# Editing a minibinder against a Camelimonas acetyltransferase

The binder covered a chemically mixed surface on ribosomal-protein-alanine N-acetyltransferase from Camelimonas. Helix, strand and loop residues all contributed, placing aromatic and aliphatic side chains among acidic groups and arginines.

Target sequence: MSVLRWPWGSSEELVTQRLQPACAAVLAHIHAASFAHGWDEEAMAAMILDDMIQSDGLFASGQPVAPVAFVLSRCVLDEAEILTIAVSDRWRGRRASLRLLQHHLQCLAARGVRTVHLEVEEGNAPALHLYDRFGFIRTGERKGYYARADGSRATAVLMSREL

The starting design was a helical minibinder of 80 residues: QAYKILAKEYADRAGASEEDKPIVLEIYYLKMLLHDRYAELEAILADPSSSGEAAEAARREIEVLKEQYKALKREARALL

Predicted complex (target, then binder):
Amino acid sequence: MSVLRWPWGSSEELVTQRLQPACAAVLAHIHAASFAHGWDEEAMAAMILDDMIQSDGLFASGQPVAPVAFVLSRCVLDEAEILTIAVSDRWRGRRASLRLLQHHLQCLAARGVRTVHLEVEEGNAPALHLYDRFGFIRTGERKGYYARADGSRATAVLMSREL
Amino acid sequence: QAYKILAKEYADRAGASEEDKPIVLEIYYLKMLLHDRYAELEAILADPSSSGEAAEAARREIEVLKEQYKALKREARALL
């Protein structure tokens, strides 16, 4: 288990670990702040309990039910699909997602996953940059796949990585 | 419960509607069935007491499951 230190001088340690159902309210809050169609607490709890879903979070020391970032993937056979990755506003732009995704991919590999897939909105530059850094390659696109709040439609970029 | 999970998954991506729910649920259920069988076959391969015949049959069935999953993904994409 690795530790991420905060740069403003205090030694706030961050740890990655599997999510617990008790985290669901915090996950719903983070997700609603990040996405137009947030998932509610009940859905988050159900996903954490689903045996096909790998669920991991990044936690400040002493805060076992209040992650600052999380990731959920569905595993089918030896493949996985990242369903969402979200970082609380306070922690965006601070490399929290790098540590979390590294841990998540290791967990997927440990449970026998060999290929990871995802779909991401073309305009989501932070996510695209993150995935490029982790060796995901573009495999295609689906034009007009995402509906936006302003009525326009956005392209989904399809990416994958071998583990 | 599965409807709620899958509807939330698709909310930003495909704009899933209430009339899509039966299709979305069926896709999830089929994924679950394939995954459960896959796990059983992997357990046979991991068990050192499994006969060579059992291990070889498990490997063949895993290849069939992979083709079935590929087909399911293709059909799901066409429907949603």
């Amino acid at each position: 288990m690795s530790v991420l230190r905060w740069p403003w001088g205090s030694s706030e340690e961050l740890v990655t670990q599997r999510l617990q159902p008790a985290c669901a309210a915090v996950l719903a809050h983070i997700h609603a702040a990040s996405f137009a169609h947030g998932w509610d607490e009940e859905a988050m709890a159900a996903m954490i309990l689903d045996d096909m879903i790998q669920s991991d979070g990044l936690f400040a020391s002493g805060q076992p039910v209040a992650p600052v970032a999380f990731v959920l993937s569905r595993c089918v056979l030896d493949e996985a699909e990242i369903l969402t990755i979200a970082v609380s506003d306070r922690w965006r732009g601070r490399r929290a997602s790098l540590r979390l995704l590294q841990h998540h991919l290791q967990c997927l590999a440990a449970r026998g996953v060999r290929t990871v897939h995802l779909e991401v909105e073309e305009g989501n530059a932070p996510a695209l940059h993150l995935y490029d850094r982790f060796g995901f390659i573009r495999t295609g696109e689906r034009k007009g796949y995402y509906a936006r709040a302003d009525g326009s439609r956005a392209t989904a970029v399809l990416m994958s990585r071998e583990l | 419960q599965a409807y709620k999970i899958l509807a939330k998954e698709y909310a930003d991506r495909a704009g899933a509607s209430e009339e899509d729910k039966p299709i979305v649920l069926e896709i999830y259920y089929l994924k679950m069935l394939l995954h459960d069988r896959y796990a059983e076959l992997e357990a046979i391969l991991a068990d050192p007491s499994s006969s060579g015949e059992a291990a070889e049959a498990a490997r063949r069935e895993i290849e069939v499951l992979k083709e079935q999953y590929k087909a399911l993904k293709r059909e799901a994409r066409a429907l949603l």

Each candidate carried one edit and was compared with the incumbent, the best design up to that point. All structures and binding changes were computed, and none was confirmed by measurement.

## L65F

Binder Leu65, in helix 3, only grazed target Leu77. Modeling suggested that, upon L65F, the binder lost much of its affinity for the target.

The candidate could not be placed reliably on the target, so its contacts were unknown. The larger, rigid ring may have crowded either the binder's own helices or the edge of the interface.

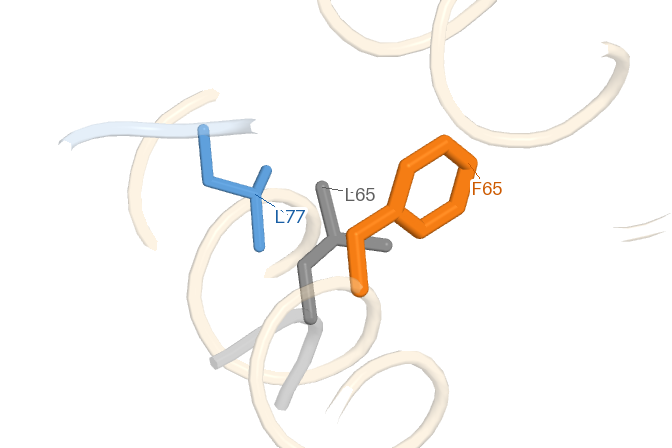
L65F beside target Leu77, with the old side chain in gray, the new one in orange and target residues in blue. Here and below, any dashes link polar atoms that lie close in one sampled model; a bond that most other predictions lack is treated as absent in the text.

## K66H

Binder Lys66, in helix 3, lay against target Leu77 and formed a salt bridge with target Asp78. The predicted effect of K66H on binding was strongly unfavorable.

No dependable arrangement of the complex emerged. Histidine is shorter than lysine and mostly uncharged at neutral pH, so it probably could not both cover the leucine and pair with the aspartate.

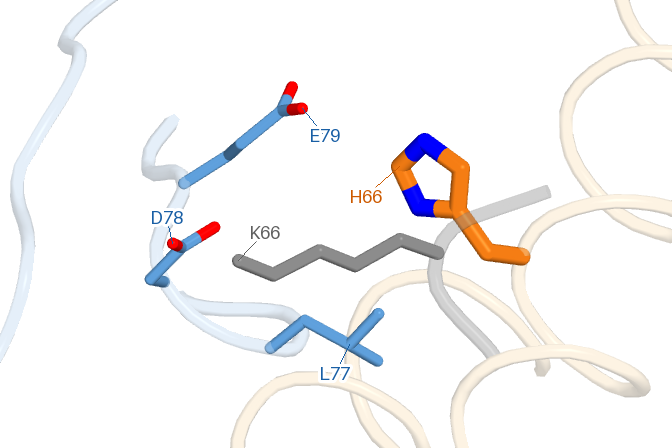
K66H laid onto the earlier design's pose, with target Leu77, Asp78 and Glu79.

## A14Y

Binder Ala14, in helix 1, made only glancing contact with target Tyr145. The computed verdict on A14Y was detrimental.

The new tyrosine rested against target Tyr145 and hydrogen-bonded to target Glu81, while binder Asp12 gained a hydrogen bond to target Trp39. These added contacts did not explain the decline. Fitting a bulky ring here, or stripping water from the polar groups, may have cost more than it returned.

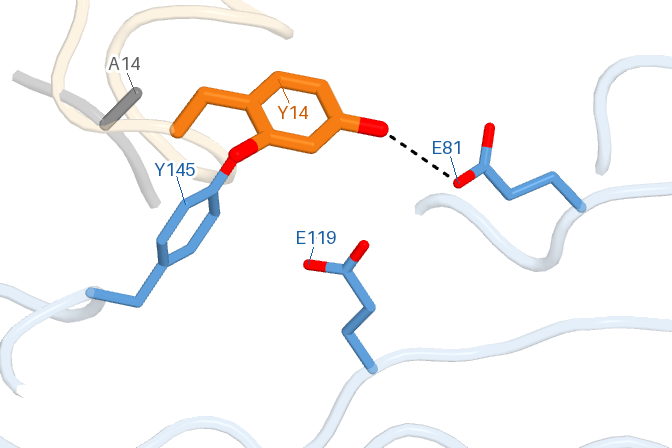
A14Y with target Glu81, Glu119 and Tyr145.

## Y28P

Binder Tyr28, in helix 2, hydrogen-bonded to target Asp50 and lay against target Met52 and Arg74. Introducing Y28P brought a steep decline in predicted binding.

The model did not settle on a binding mode. Proline removed both ring and hydroxyl, and it lacks the backbone amide hydrogen that a helix uses. Lost contacts and a distorted helix were both plausible causes.

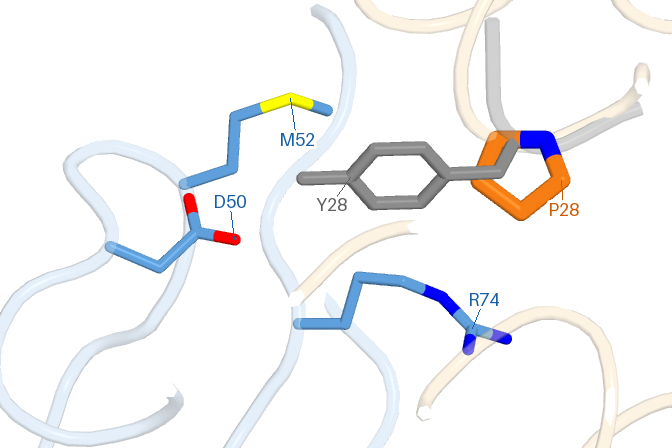
Y28P with target Asp50, Met52 and Arg74.

## Y69I

Binder Tyr69, in helix 3, spread across target Val76, Leu77 and Glu79. Following Y69I, the complex was predicted to be far less stable.

The binder's position became uncertain. Isoleucine is hydrophobic but short and branched, and it likely could not span the patch that the flat ring had covered.

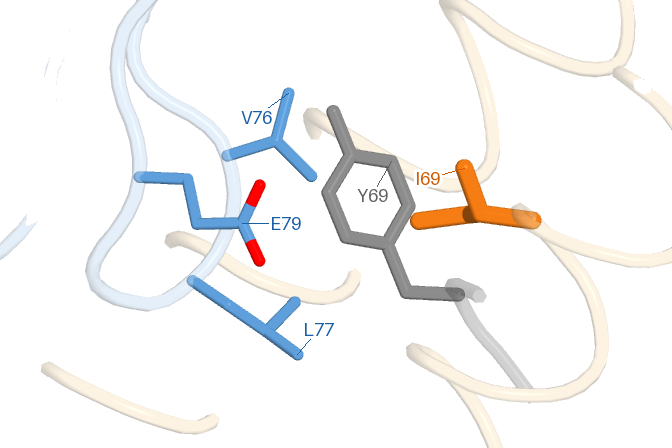
Y69I superimposed on the earlier design's pose, with target Val76, Leu77 and Glu79.

## K4L

Binder Lys4, early in helix 1, formed a salt bridge with target Glu42. Modeling suggested that K4L cost the binder a great deal of affinity.

There was no trustworthy complex to inspect. Leucine cannot form the ion pair, and it may also have left a greasy side chain at a site better suited to a polar one.

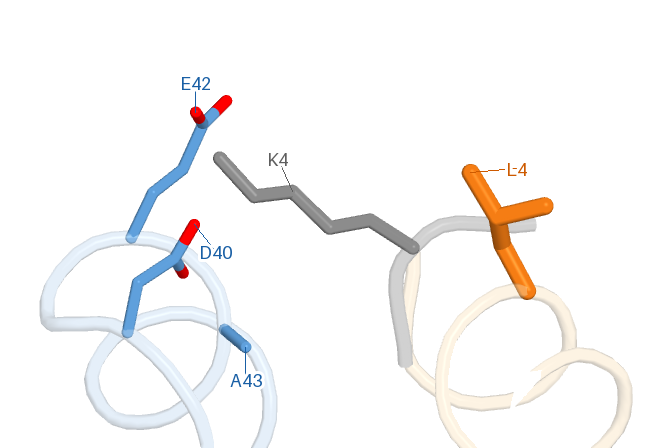
K4L with target Asp40, Glu42 and Ala43.

## R77V

Binder Arg77, late in helix 3, lay against target Arg142, bringing two positive charges close together. The computed effect of R77V on binding was highly unfavorable.

The candidate found no well-defined placement. Arginines can stack despite their like charges, so the original contact may have been useful. Valine's weak preference for helices may also have contributed.

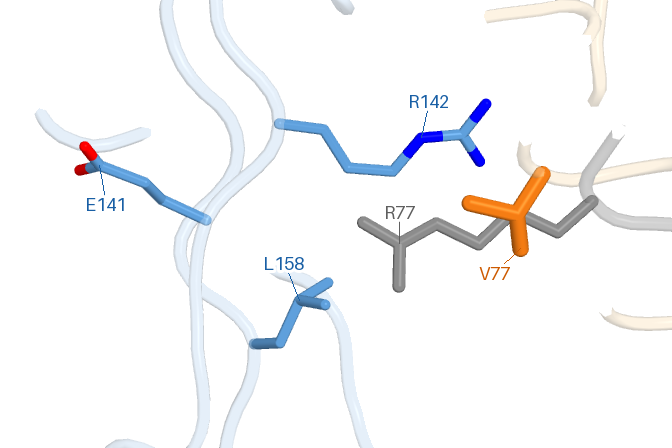
R77V laid onto the earlier design's pose, with target Glu141, Arg142 and Leu158.

## D36Q

Binder Asp36, in helix 2, had no persistent contact with the target. The predicted verdict on D36Q was beneficial, and this candidate replaced the starting design as the incumbent.

Gln36 made no lasting contact either, and binder Tyr28 lost its packing against target Met52, so the contacts did not account for the gain. Glutamine favors helices more than aspartate does, and removing a negative charge may have helped near a site rich in acidic residues.

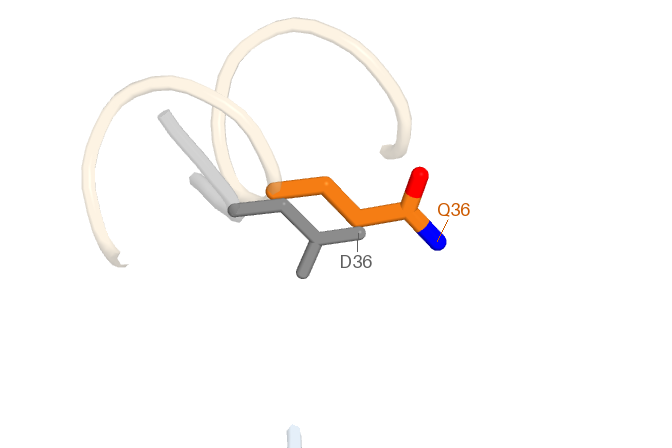
D36Q, with no target residue near enough to be drawn.

## Y10I

In the new incumbent, binder Tyr10 of helix 1 did not consistently touch the target. Introducing Y10I produced a large drop in predicted binding.

The complex could not be modeled with confidence, and no lost target contact offered an explanation. The ring may have supported the binder's fold or the positioning of helix 1 in a way that isoleucine could not.

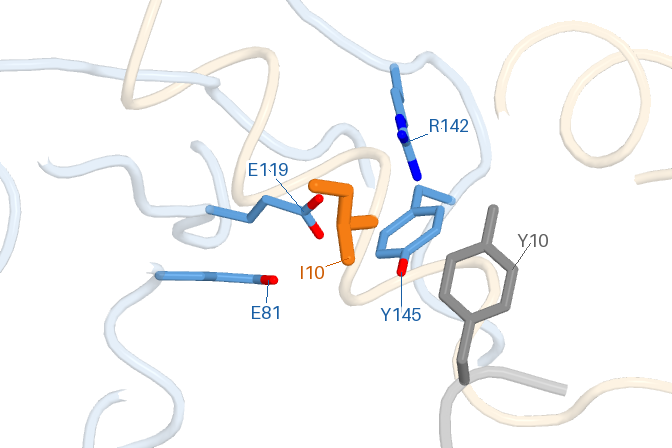
Y10I overlaid on the earlier design's pose, with target Glu81, Glu119, Arg142 and Tyr145.

## E9Y

Binder Glu9, in helix 1, had paired with target Arg74 and touched target Leu83 in the starting design, but it held no stable target contact in the incumbent. Following E9Y, the complex was predicted to be more stable, and the edit was carried forward alongside D36Q.

Tyr9 settled against target Trp39. Elsewhere, binder Ala2 gained a backbone hydrogen bond to target Asp50 and contact with target Ile53. Exchanging an unengaged charge for aromatic packing probably helped seat helix 1.

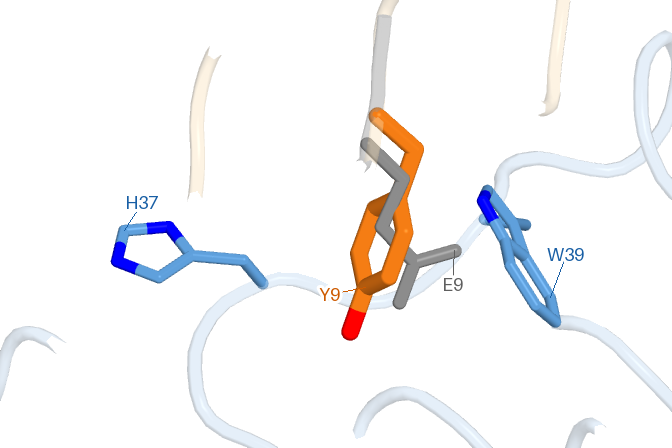
E9Y with target His37 and Trp39.

## L6W

In the D36Q+E9Y incumbent, binder Leu6 of helix 1 nestled among target Trp39, Met47, Arg74 and Leu83. Modeling suggested a severe loss of affinity upon L6W.

The prediction left the binding geometry unresolved. Leucine was already closely surrounded, and the much larger indole probably did not fit.

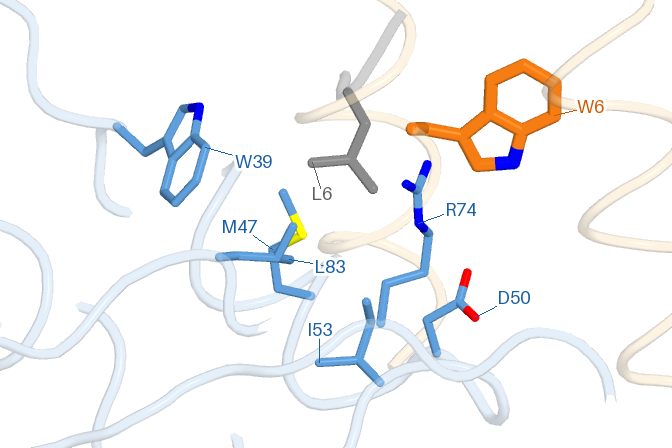
L6W laid onto the earlier design's pose, with target Trp39, Met47, Arg74 and Leu83 among the residues drawn.

## A14I

Binder Ala14 had no regular target contact in this incumbent. The predicted effect of A14I on binding was essentially null, and the incumbent stayed.

Ile14 touched target Tyr145 and Tyr146 and made a backbone hydrogen bond to target Arg153. Binder Tyr10 gained packing and a hydrogen bond with target Tyr145, while binder Arg13 lost both and instead formed a backbone hydrogen bond with target Ala147. Binder Lys66 also no longer sat close to target Arg114. The gains and losses appeared to cancel.

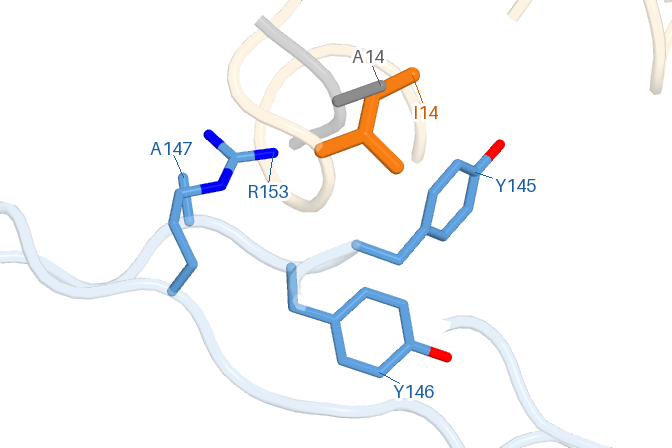
A14I with target Tyr145, Tyr146, Ala147 and Arg153.

## L6D

This edit replaced binder Leu6, still surrounded by target Trp39, Met47, Arg74 and Leu83, with a short acidic residue. The computed verdict on L6D was severely detrimental.

No convincing bound structure resulted. Burying a carboxylate among mostly nonpolar groups was likely costly, even with an arginine nearby. Together with L6W, this suggested that the site selected for both size and hydrophobicity.

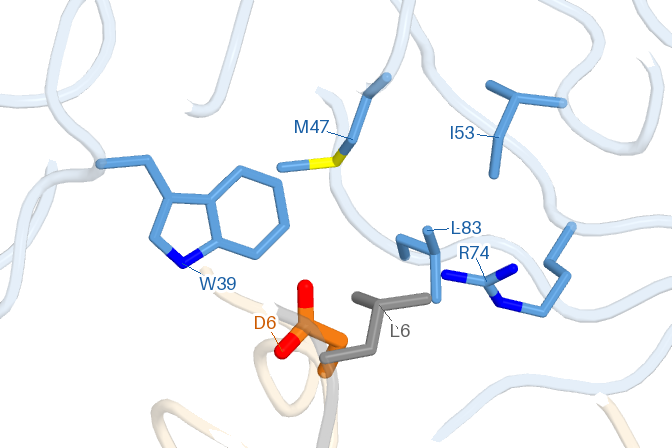
L6D with target Trp39, Met47, Ile53, Arg74 and Leu83.

## A14D

Here aspartate replaced binder Ala14, which still lacked a steady partner on the target. Introducing A14D gave a sharp decline in expected binding.

Where the candidate sat could not be established. Aspartate may have weakened the helix or been repelled by acidic target residues such as Glu81. With isoleucine tolerated and tyrosine unfavorable in the starting design, the position seemed to suit nonpolar side chains of modest size.

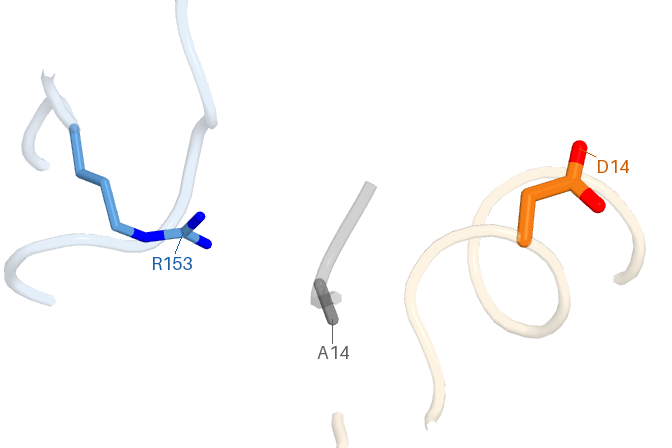
A14D superimposed on the earlier design's pose, with target Arg153.

## R13K

Binder Arg13, in helix 1, formed a salt bridge with target Glu119, and it both touched and hydrogen-bonded to target Tyr145. Following R13K, the complex was predicted to be about equally stable, and the edit was not kept.

Lys13 lay against target Tyr146 instead. Keeping a long, positive side chain may have mattered more than keeping arginine's particular partners.

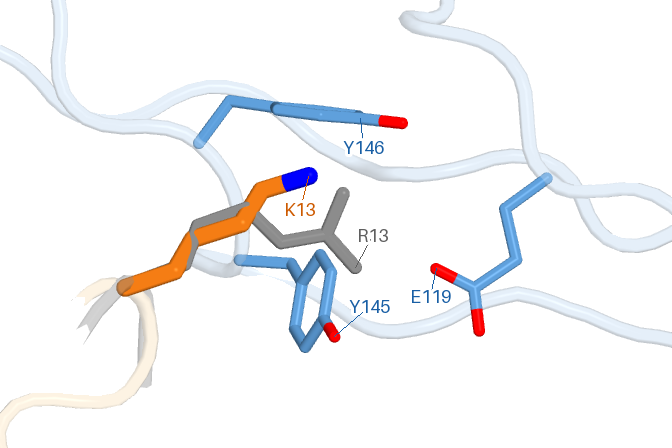
R13K with target Glu119, Tyr145 and Tyr146.

## The final design and what the target wanted

The best design was D36Q+E9Y, predicted to bind far better than the starting design and modeled with a confident interface.

Final sequence: QAYKILAKYYADRAGASEEDKPIVLEIYYLKMLLHQRYAELEAILADPSSSGEAAEAARREIEVLKEQYKALKREARALL

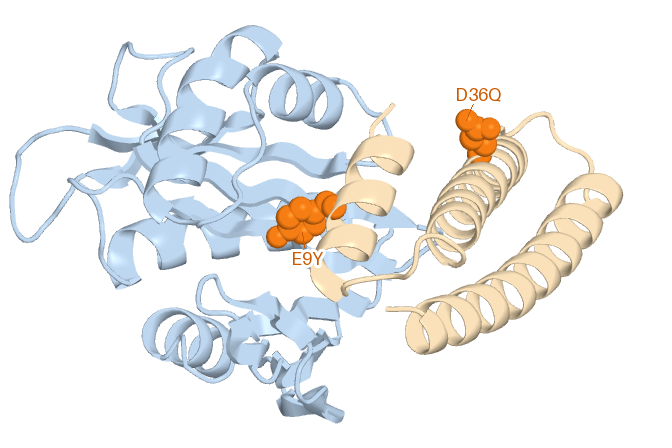
The final complex, with the target in pale blue, the binder in pale orange and the side chains from D36Q+E9Y as orange spheres.

On binder helix 1, the predictions favored a medium-sized hydrophobic residue at position 6, among target Trp39, Met47, Arg74 and Leu83, and an aromatic ring at position 9 against target Trp39. They also favored keeping binder Lys4 and Tyr10, the latter touching target Leu83 in the final model. Position 13 accepted arginine or lysine, and position 14 alanine or isoleucine.

On helices 2 and 3, the favored design kept binder Tyr28 against target Arg74, binder Tyr69 across target Val76, Leu77 and Glu79, binder Lys66 paired with target Asp78, and binder Arg77 beside target Arg142. Glutamine was preferred to aspartate at position 36, outside the direct contacts. Binder Ile5, Met32, His35, Tyr38 and Lys73 also lined the interface, but their preferences went untested.

The predictions argued against bulky rings at binder positions 6, 14 and 65, aspartate at 6 or 14, proline at 28, and shorter replacements for the lysines, arginine and tyrosines at 4, 10, 66, 69 and 77. Extra contacts alone did not ensure better predicted binding.